# Substitutions in a nanobody designed against a Spiroplasma acyl carrier protein

The starting design is a 122-residue nanobody, and its target is an acyl carrier protein from an unclassified Spiroplasma.

Target sequence: MNWLAEIAKLLKEKKGIKVKISLETNFRNLGLDSLELMDLIILAEEEYKFRIPDNKLSDINTVQDLIIIIEEVVNSNS

Starting nanobody: QVQLQESGGGLVQAGGSLRLSCAVSGSYSDDVVFGWYRQAPGKQREFVASIALSGRTSYRDSVKGRFTISRDNAKNTVYLQMNSLKPEDTAVYYCNALEGYDLEEDEEYQYWGQGTQVTVSS

Folding the sequences together gives this model.
Amino acid sequence: MNWLAEIAKLLKEKKGIKVKISLETNFRNLGLDSLELMDLIILAEEEYKFRIPDNKLSDINTVQDLIIIIEEVVNSNS
Amino acid sequence: QVQLQESGGGLVQAGGSLRLSCAVSGSYSDDVVFGWYRQAPGKQREFVASIALSGRTSYRDSVKGRFTISRDNAKNTVYLQMNSLKPEDTAVYYCNALEGYDLEEDEEYQYWGQGTQVTVSS
Repeated sequence: MNWLAEIAKLLKEKKGIKVKISLETNFRNLGLDSLELMDLIILAEEEYKFRIPDNKLSDINTVQDLIIIIEEVVNSNS
Repeated sequence: QVQLQESGGGLVQAGGSLRLSCAVSGSYSDDVVFGWYRQAPGKQREFVASIALSGRTSYRDSVKGRFTISRDNAKNTVYLQMNSLKPEDTAVYYCNALEGYDLEEDEEYQYWGQGTQVTVSS
């Protein structure tokens, strides 16, 4: 799964963001506050059928932070 | 635009160390993040480590404290120092360069190397 592309798709479609993003992009620099970031995460969890543990949510500041956590939870089968 | 060539893979015993190199050539933006990914037979490719031009690094939890990613600007080379190797680290390791995603054009600027095999015997 290409998670950068999927996150970019959600940002464009659900939040109206049209700028270039990179792995280093901080969500606050895209104009998302904490509630908007949580909304994005919930949308992704519902769309792609995964669940990020609550104790990992505060670790998410950049696009890369989110992707690393998604990959870990999606690829974990325990 | 970006060419990546890995080297340094091989066979090593558990507990050993190995250093992978990724020679980077071509043109890339200041937003690029270089990384290492790995894929074991029958498994999905997974993130290992990354380094931005700023020097910021990220690691998969299972390799933190054992692996170190670094970059030599003068040699335009990215390294992965792998210590305390375990049989579960056995995989083909791929160098990656990701410049970003253009939301307006729906285009991703990403490049992969050919891969280098790392085999850790028990």

Nothing here was measured: all structures and binding effects are model predictions. Residues are numbered sequentially along each chain, without an antibody numbering scheme.

The nanobody's CDR3 lies across the target helix bearing L4, A5 and A8 and reaches the loop that follows. CDR1 and CDR2 meet that loop at target S22, L23 and E24, while framework F47 rests against target I68. Each mutant is built from and compared with the working design, the best one so far.

## S58F

Nanobody S58, in CDR2, only grazes target Q64 and I68. Phenylalanine here leaves predicted binding about the same. The ring settles against both residues, but nanobody D61 loses its salt bridge to target K56, perhaps offsetting the gain. Serine stays.

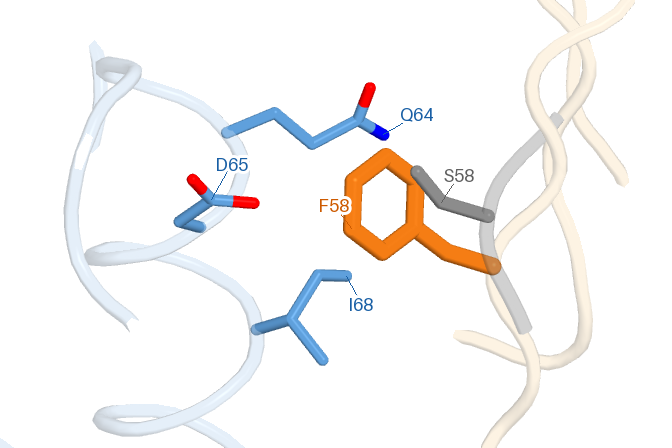
S58F beside target Q64, D65 and I68, with the old side chain gray, the new one orange and target residues blue. Only one of the repeated predictions is pictured each time, with dashes for its possible hydrogen bonds; the text goes by what most predictions agree on, which may be fewer bonds.

## E108G

In CDR3, E108 hydrogen-bonds to target N2 and leans on L4. Changing it to glycine is predicted to strengthen binding, and this mutant becomes the working design.

Glycine makes no lasting contact. Elsewhere, nanobody D31 pairs with target K20 and nanobody S58 hydrogen-bonds to target Q64, although the D61 salt bridge is lost. A more flexible CDR3 may let the binder seat better.

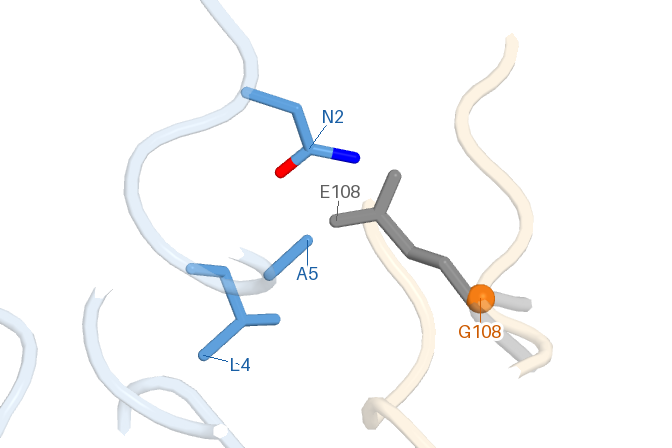
E108G near target N2, L4 and A5.

## Y101F

Y101 of CDR3 covers target A5 and A8 and forms a backbone-to-backbone hydrogen bond with target I21. Removing its hydroxyl makes little difference to predicted binding. Phenylalanine keeps these contacts and adds target L4, while nanobody L103 slips off I21. The hydroxyl appears dispensable, and the working design is unchanged.

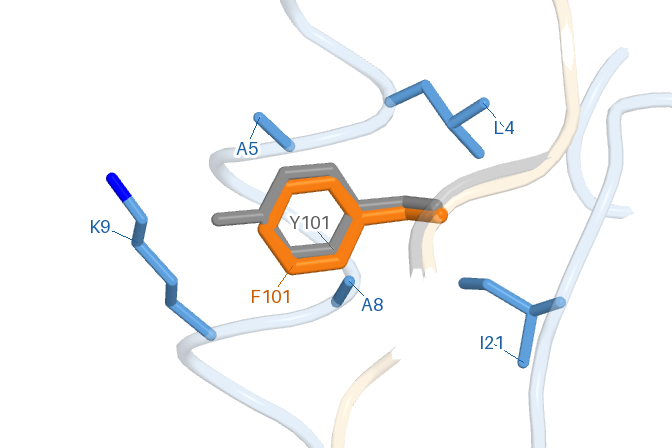
Y101F with target L4, A5, A8, K9 and I21.

## D106E

CDR3's D106 has no steady partner on the target. Lengthening it to glutamate is predicted to weaken binding. E106 forms a salt bridge with target K12, but nanobody L103 loses contact with target I21. An exposed ion pair may be worth too little to pay for disturbing the loop.

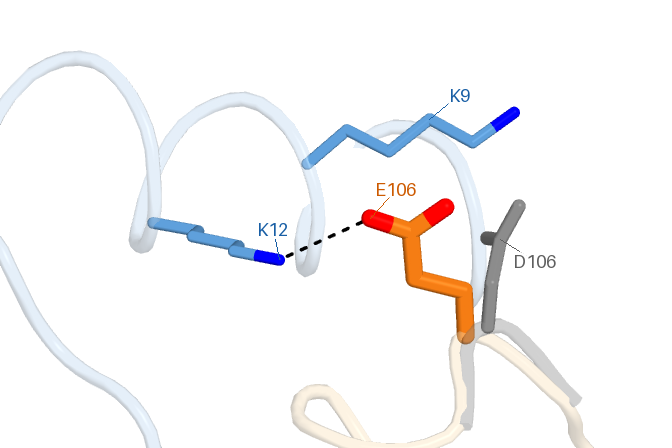
D106E near target K9 and K12.

## L53D

L53, in CDR2, also lacks a stable target contact. With aspartate in its place, the model predicts weaker binding. D53 brushes target E24, so repulsion between the two acids is a plausible cause.

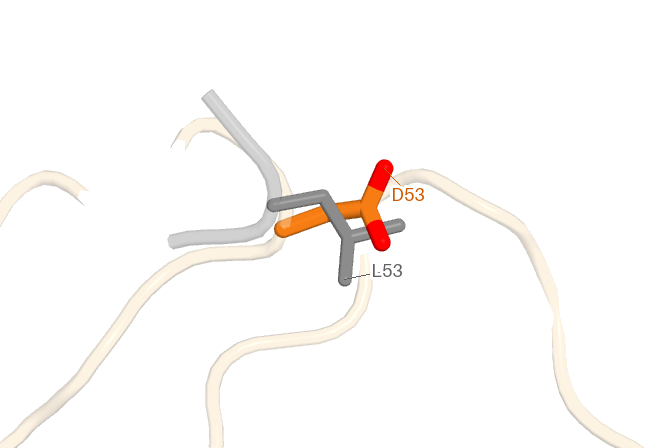
L53D, with no target residue close enough to be drawn.

## Y101F and L103V

Y101F returns alongside a second CDR3 substitution, at L103, which touches target A8, K12, I17, K18 and I21 and makes a backbone hydrogen bond to K12. The pair is predicted to strengthen binding, and both enter the working design.

F101 now spans target L4, A5, A8 and K9, while V103 sits against A8, K9, K12 and K18 without that hydrogen bond. Since Y101F alone changed little, valine probably supplies the gain, alone or in concert with the ring. Its compact shape may fit better against the helix and the lysines' hydrocarbon stems.

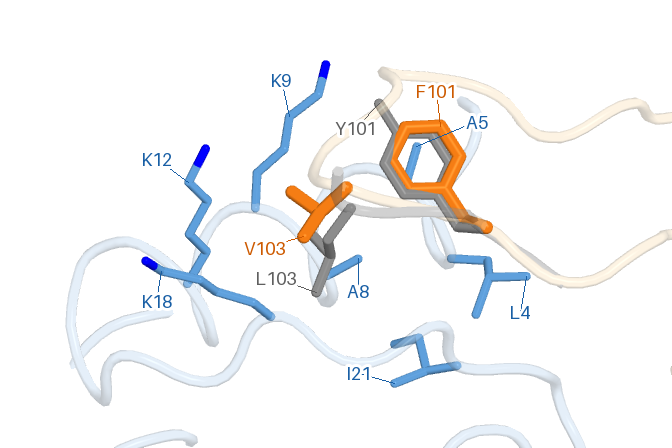
L103V and Y101F among target L4, A5, A8, K9, K12, K18 and I21.

## D106L

Nanobody D106 now lies just within reach of target K9. Leucine here is predicted to weaken binding sharply, and the model cannot place the binder reliably. Given that glutamate also fared worse, aspartate's short length and charge may both matter, perhaps in shaping CDR3 beside the target's lysines.

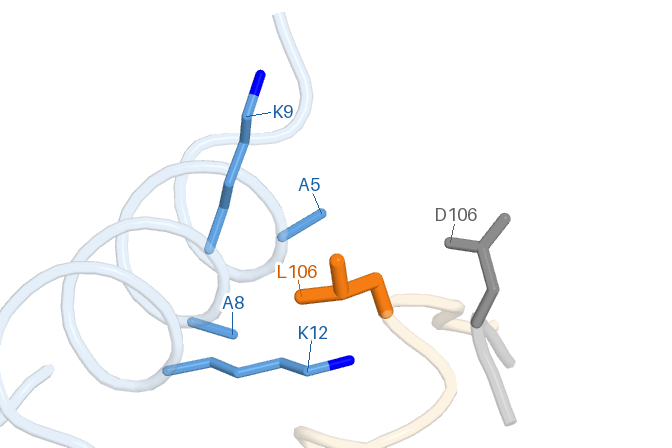
D106L near target A5, A8, K9 and K12.

## R56P

R56 of CDR2 forms a salt bridge with target D65. A switch to proline is predicted to weaken binding greatly. Only a glancing contact with target E24 remains. Losing a positive charge beside two acids is a likely cost, and proline may also strain the backbone.

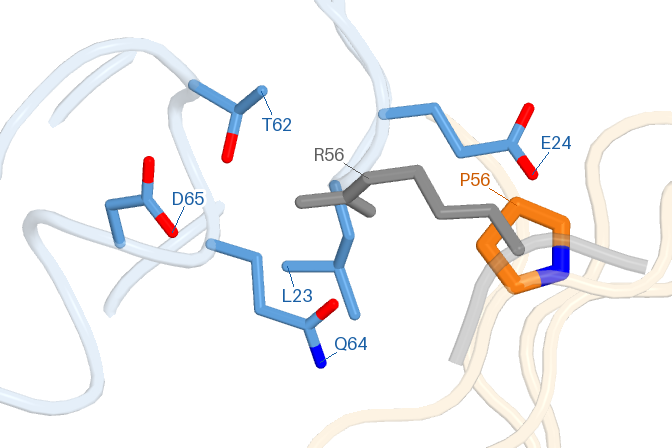
R56P with target L23, E24, T62, Q64 and D65.

## D102S and V103G

In CDR3, D102 rests against target K20, and V103 against A8, K9, K12 and K18. Trimming them to serine and glycine gives much weaker predicted binding, with no dependable binding arrangement. The mutant removes both an acid beside a lysine and a nonpolar anchor, and either could be responsible.

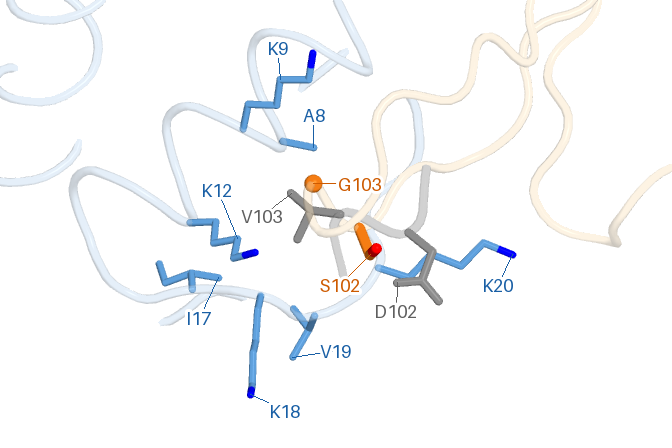
V103G and D102S near target A8, K9, K12 and I17 through K20.

## S58D

Nanobody S58 now hydrogen-bonds to target Q64. Aspartate at this position is predicted to weaken binding. It touches target Q64 and I68, and nanobody R56 gains contact with target T62, but the new acid lies close to target D65. Since the bulkier phenylalanine was tolerated earlier, charge is a likelier problem than size.

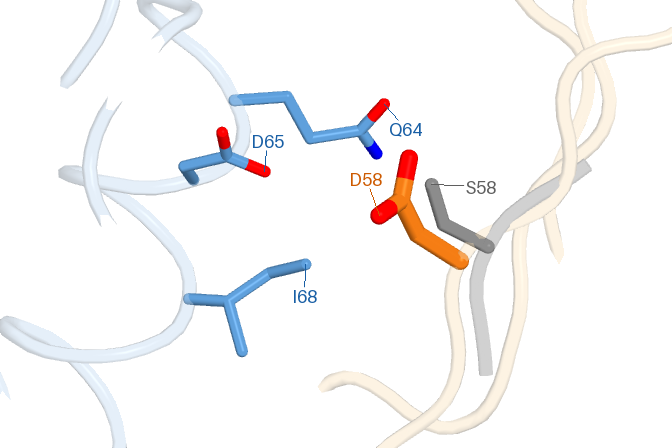
S58D beside target Q64, D65 and I68.

## R56N and F101V

This mutant replaces nanobody R56, the partner of target D65, and F101, whose ring covers target L4, A5, A8 and K9. Predicted binding weakens.

N56 hydrogen-bonds to target E24 but offers no salt bridge. V101 keeps the backbone bond to target I21 yet falls short of K9. Nanobody V103 also loses K9, and nanobody E104 loses target K18. Lost charge and thinner packing could both contribute.

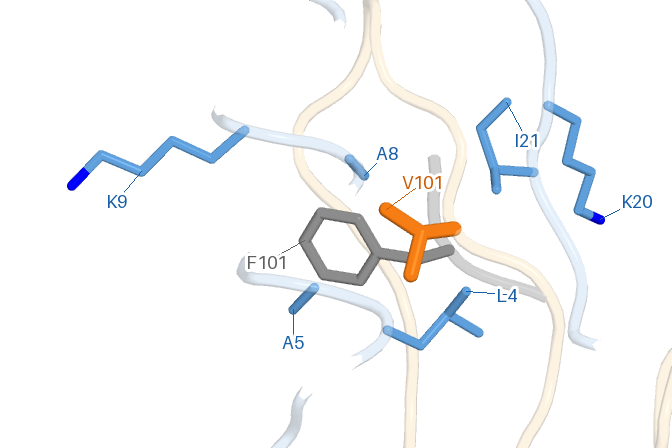
F101V with target L4, A5, A8, K9, K20 and I21.

## V103D

Nanobody V103 nestles among target A8 and three lysines, K9, K12 and K18. Making it an aspartate is predicted to weaken binding severely, and the binder's position becomes uncertain. The site probably offers the lysines' nonpolar stems more than their charged tips, so an acid would shed water for little return.

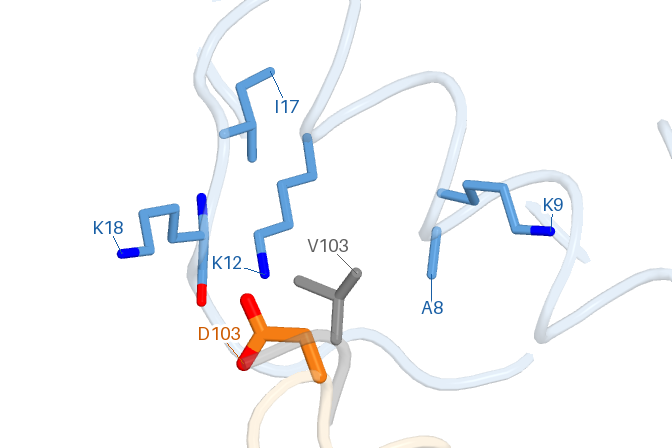
V103D near target A8, K9, K12, I17 and K18.

## F101D and D106S

Nanobody F101 lies along the target helix from L4 to K9, and D106 skims K9. With aspartate and serine in their places, predicted binding falls steeply and no convincing complex emerges. A charge against leucine and alanines is probably costly, but other replacements of D106 fared poorly on their own, so the blame cannot be assigned.

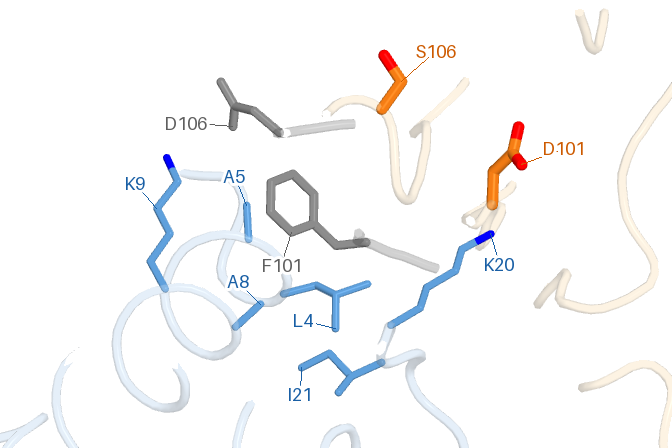
F101D and D106S, laid onto the earlier design's pose, with target L4, A5, A8, K9, K20 and I21.

## R56Q

Glutamine replaces nanobody R56, the arginine paired with target D65. The substitution is predicted to weaken binding substantially. Q56 makes only faint contact with target E24. Glutamine lacks proline's backbone constraint, so the shared loss of arginine's charge and reach is the simpler explanation for both mutants.

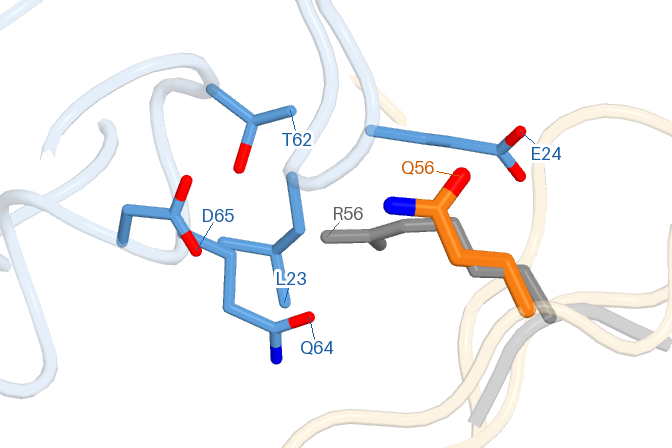
R56Q with target L23, E24, T62, Q64 and D65.

## E99M and F101M

Two CDR3 residues become methionine: E99, which just reaches target L4, and F101, which covers L4, A5, A8 and K9. The model expects far weaker binding.

M99 still only grazes L4, and M101 loses K9. Further away, the hydrogen bonds from nanobody S54 and S58 vanish, as does nanobody Q44's contact with target N75. Nanobody R56 pairs with target E24, but nanobody D61 nears the like-charged target E72. The whole binder seems to shift, and neither substitution can be singled out.

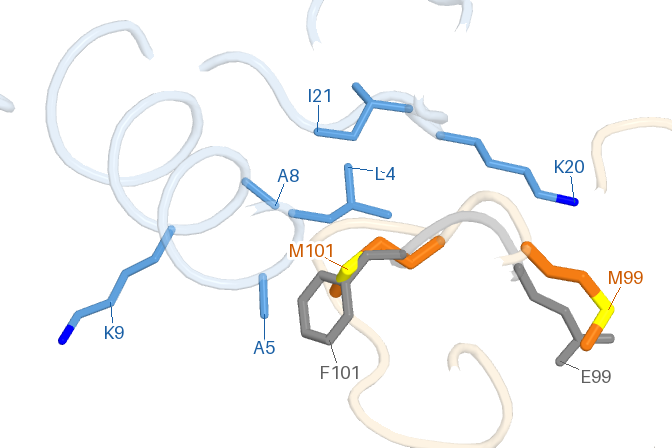
F101M and E99M near target L4, A5, A8, K9, K20 and I21.

## F101I and E104W

Here the helix-covering F101 changes together with CDR3's E104, which lies against target K18. The combination is predicted to weaken binding by a wide margin.

I101 touches target L4, A5, A8 and I21 but misses K9, and W104 meets target K12 and K18. Nanobody V103 trades target K9 and K18 for L11 and V19, including a backbone hydrogen bond to V19. These new contacts may not make up for a displaced loop and the loss of an acid near lysines.

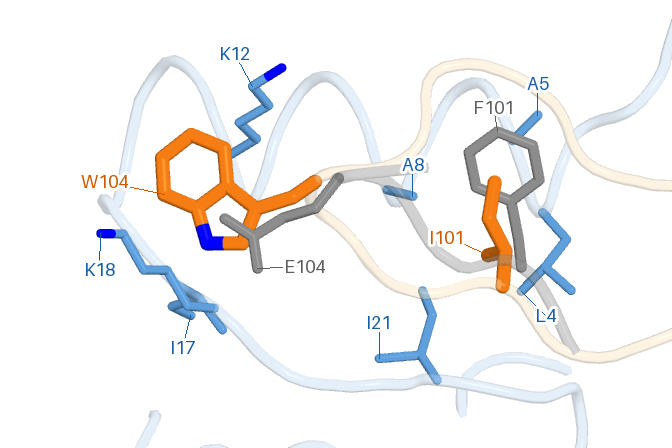
F101I and E104W with target L4, A5, A8, K12, I17, K18 and I21.

## A52K

A52, in CDR2, sits against target E24. Lysine here brings a large predicted loss of binding, and the model finds no trustworthy placement. The charge complements E24, but there is probably too little room for so long a side chain.

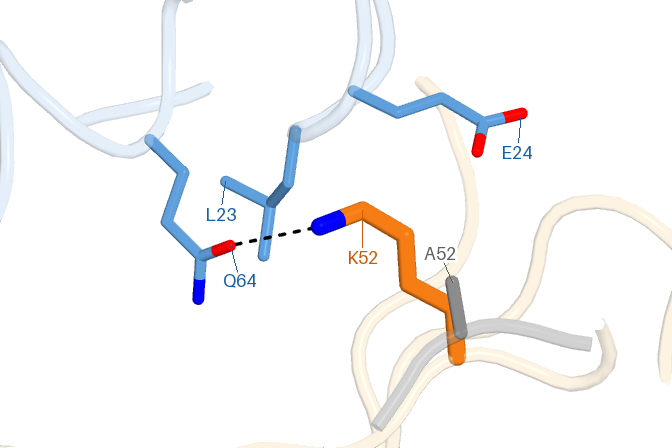
A52K near target L23, E24 and Q64.

## L98I

L98 of CDR3 contacts target L4 and L23. Its isomer isoleucine is predicted to strengthen binding and joins the working design. I98 touches only L23, while nanobody Q110 gains a hydrogen bond to target N2 and nanobody S58 loses its bond to target Q64. The contacts do not clearly explain the gain, though branching nearer the backbone may steady CDR3.

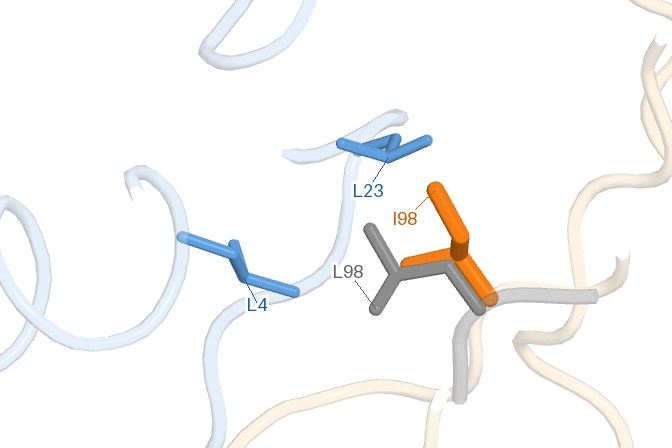
L98I beside target L4 and L23.

## R56K and V103M

Nanobody R56 now pairs with target E24, and V103 still meets target A8, K9, K12 and K18. Substituting lysine and methionine is predicted to weaken binding.

The nanobody's new lysine keeps the charge but only brushes target E24 and T62. M103 reaches further, to target L11, I17, V19 and I21, and makes a backbone hydrogen bond to K12. Meanwhile nanobody F101 and D106 lose target K9, and nanobody E104 loses target K18. Either the missing arginine or a loop displaced by methionine could explain the decline.

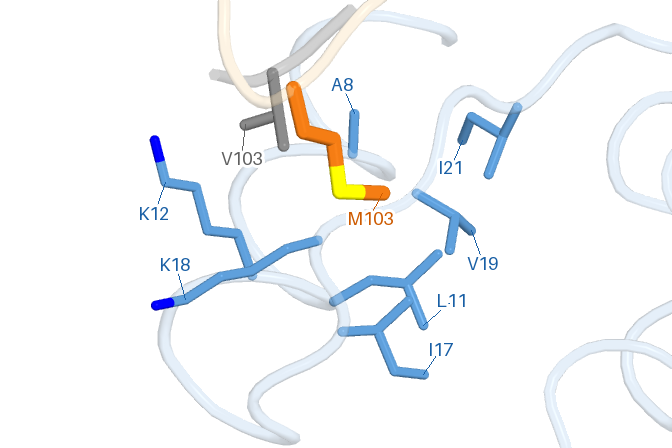
V103M among target A8, L11, K12, I17, K18, V19 and I21.

## The final design

The best design carries L98I, Y101F, L103V and E108G, all in CDR3. It is predicted to bind far more strongly than the start, with a confidently modelled interface.

Final nanobody: QVQLQESGGGLVQAGGSLRLSCAVSGSYSDDVVFGWYRQAPGKQREFVASIALSGRTSYRDSVKGRFTISRDNAKNTVYLQMNSLKPEDTAVYYCNAIEGFDVEEDEGYQYWGQGTQVTVSS

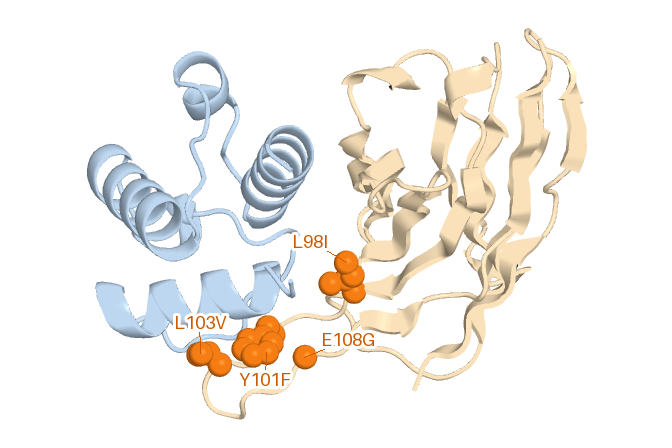
The whole final complex, with the target pale blue, the binder pale orange and side chains that differ from the start as orange spheres.

## What this target wants

The predictions favor nonpolar cover for the target's first helix: an aromatic ring at binder position 101 over L4, A5, A8 and K9, with a backbone bond to I21, and a compact valine at 103. Binder I98 and V33 meet target L23, and binder F47 meets target I68. Glycine is preferred to glutamate at binder position 108.

Around this core, the modelled interface matches charges. Binder D31, D61, E104 and D106 pair with target K20, K56, K12 and K9, respectively. Near target E24 and D65, the predictions favor arginine at binder position 56 and a small residue at 52. Binder S50, S54, Y37 and Q110 add hydrogen bonds to target Q64, E24, E71 and N2, respectively.

The predictions argue against acids at binder positions 53, 58 and 103, lysine at 52, and replacing R56 or D106. They also caution against chasing extra contacts, since several mutants gain them and are still predicted to bind more weakly.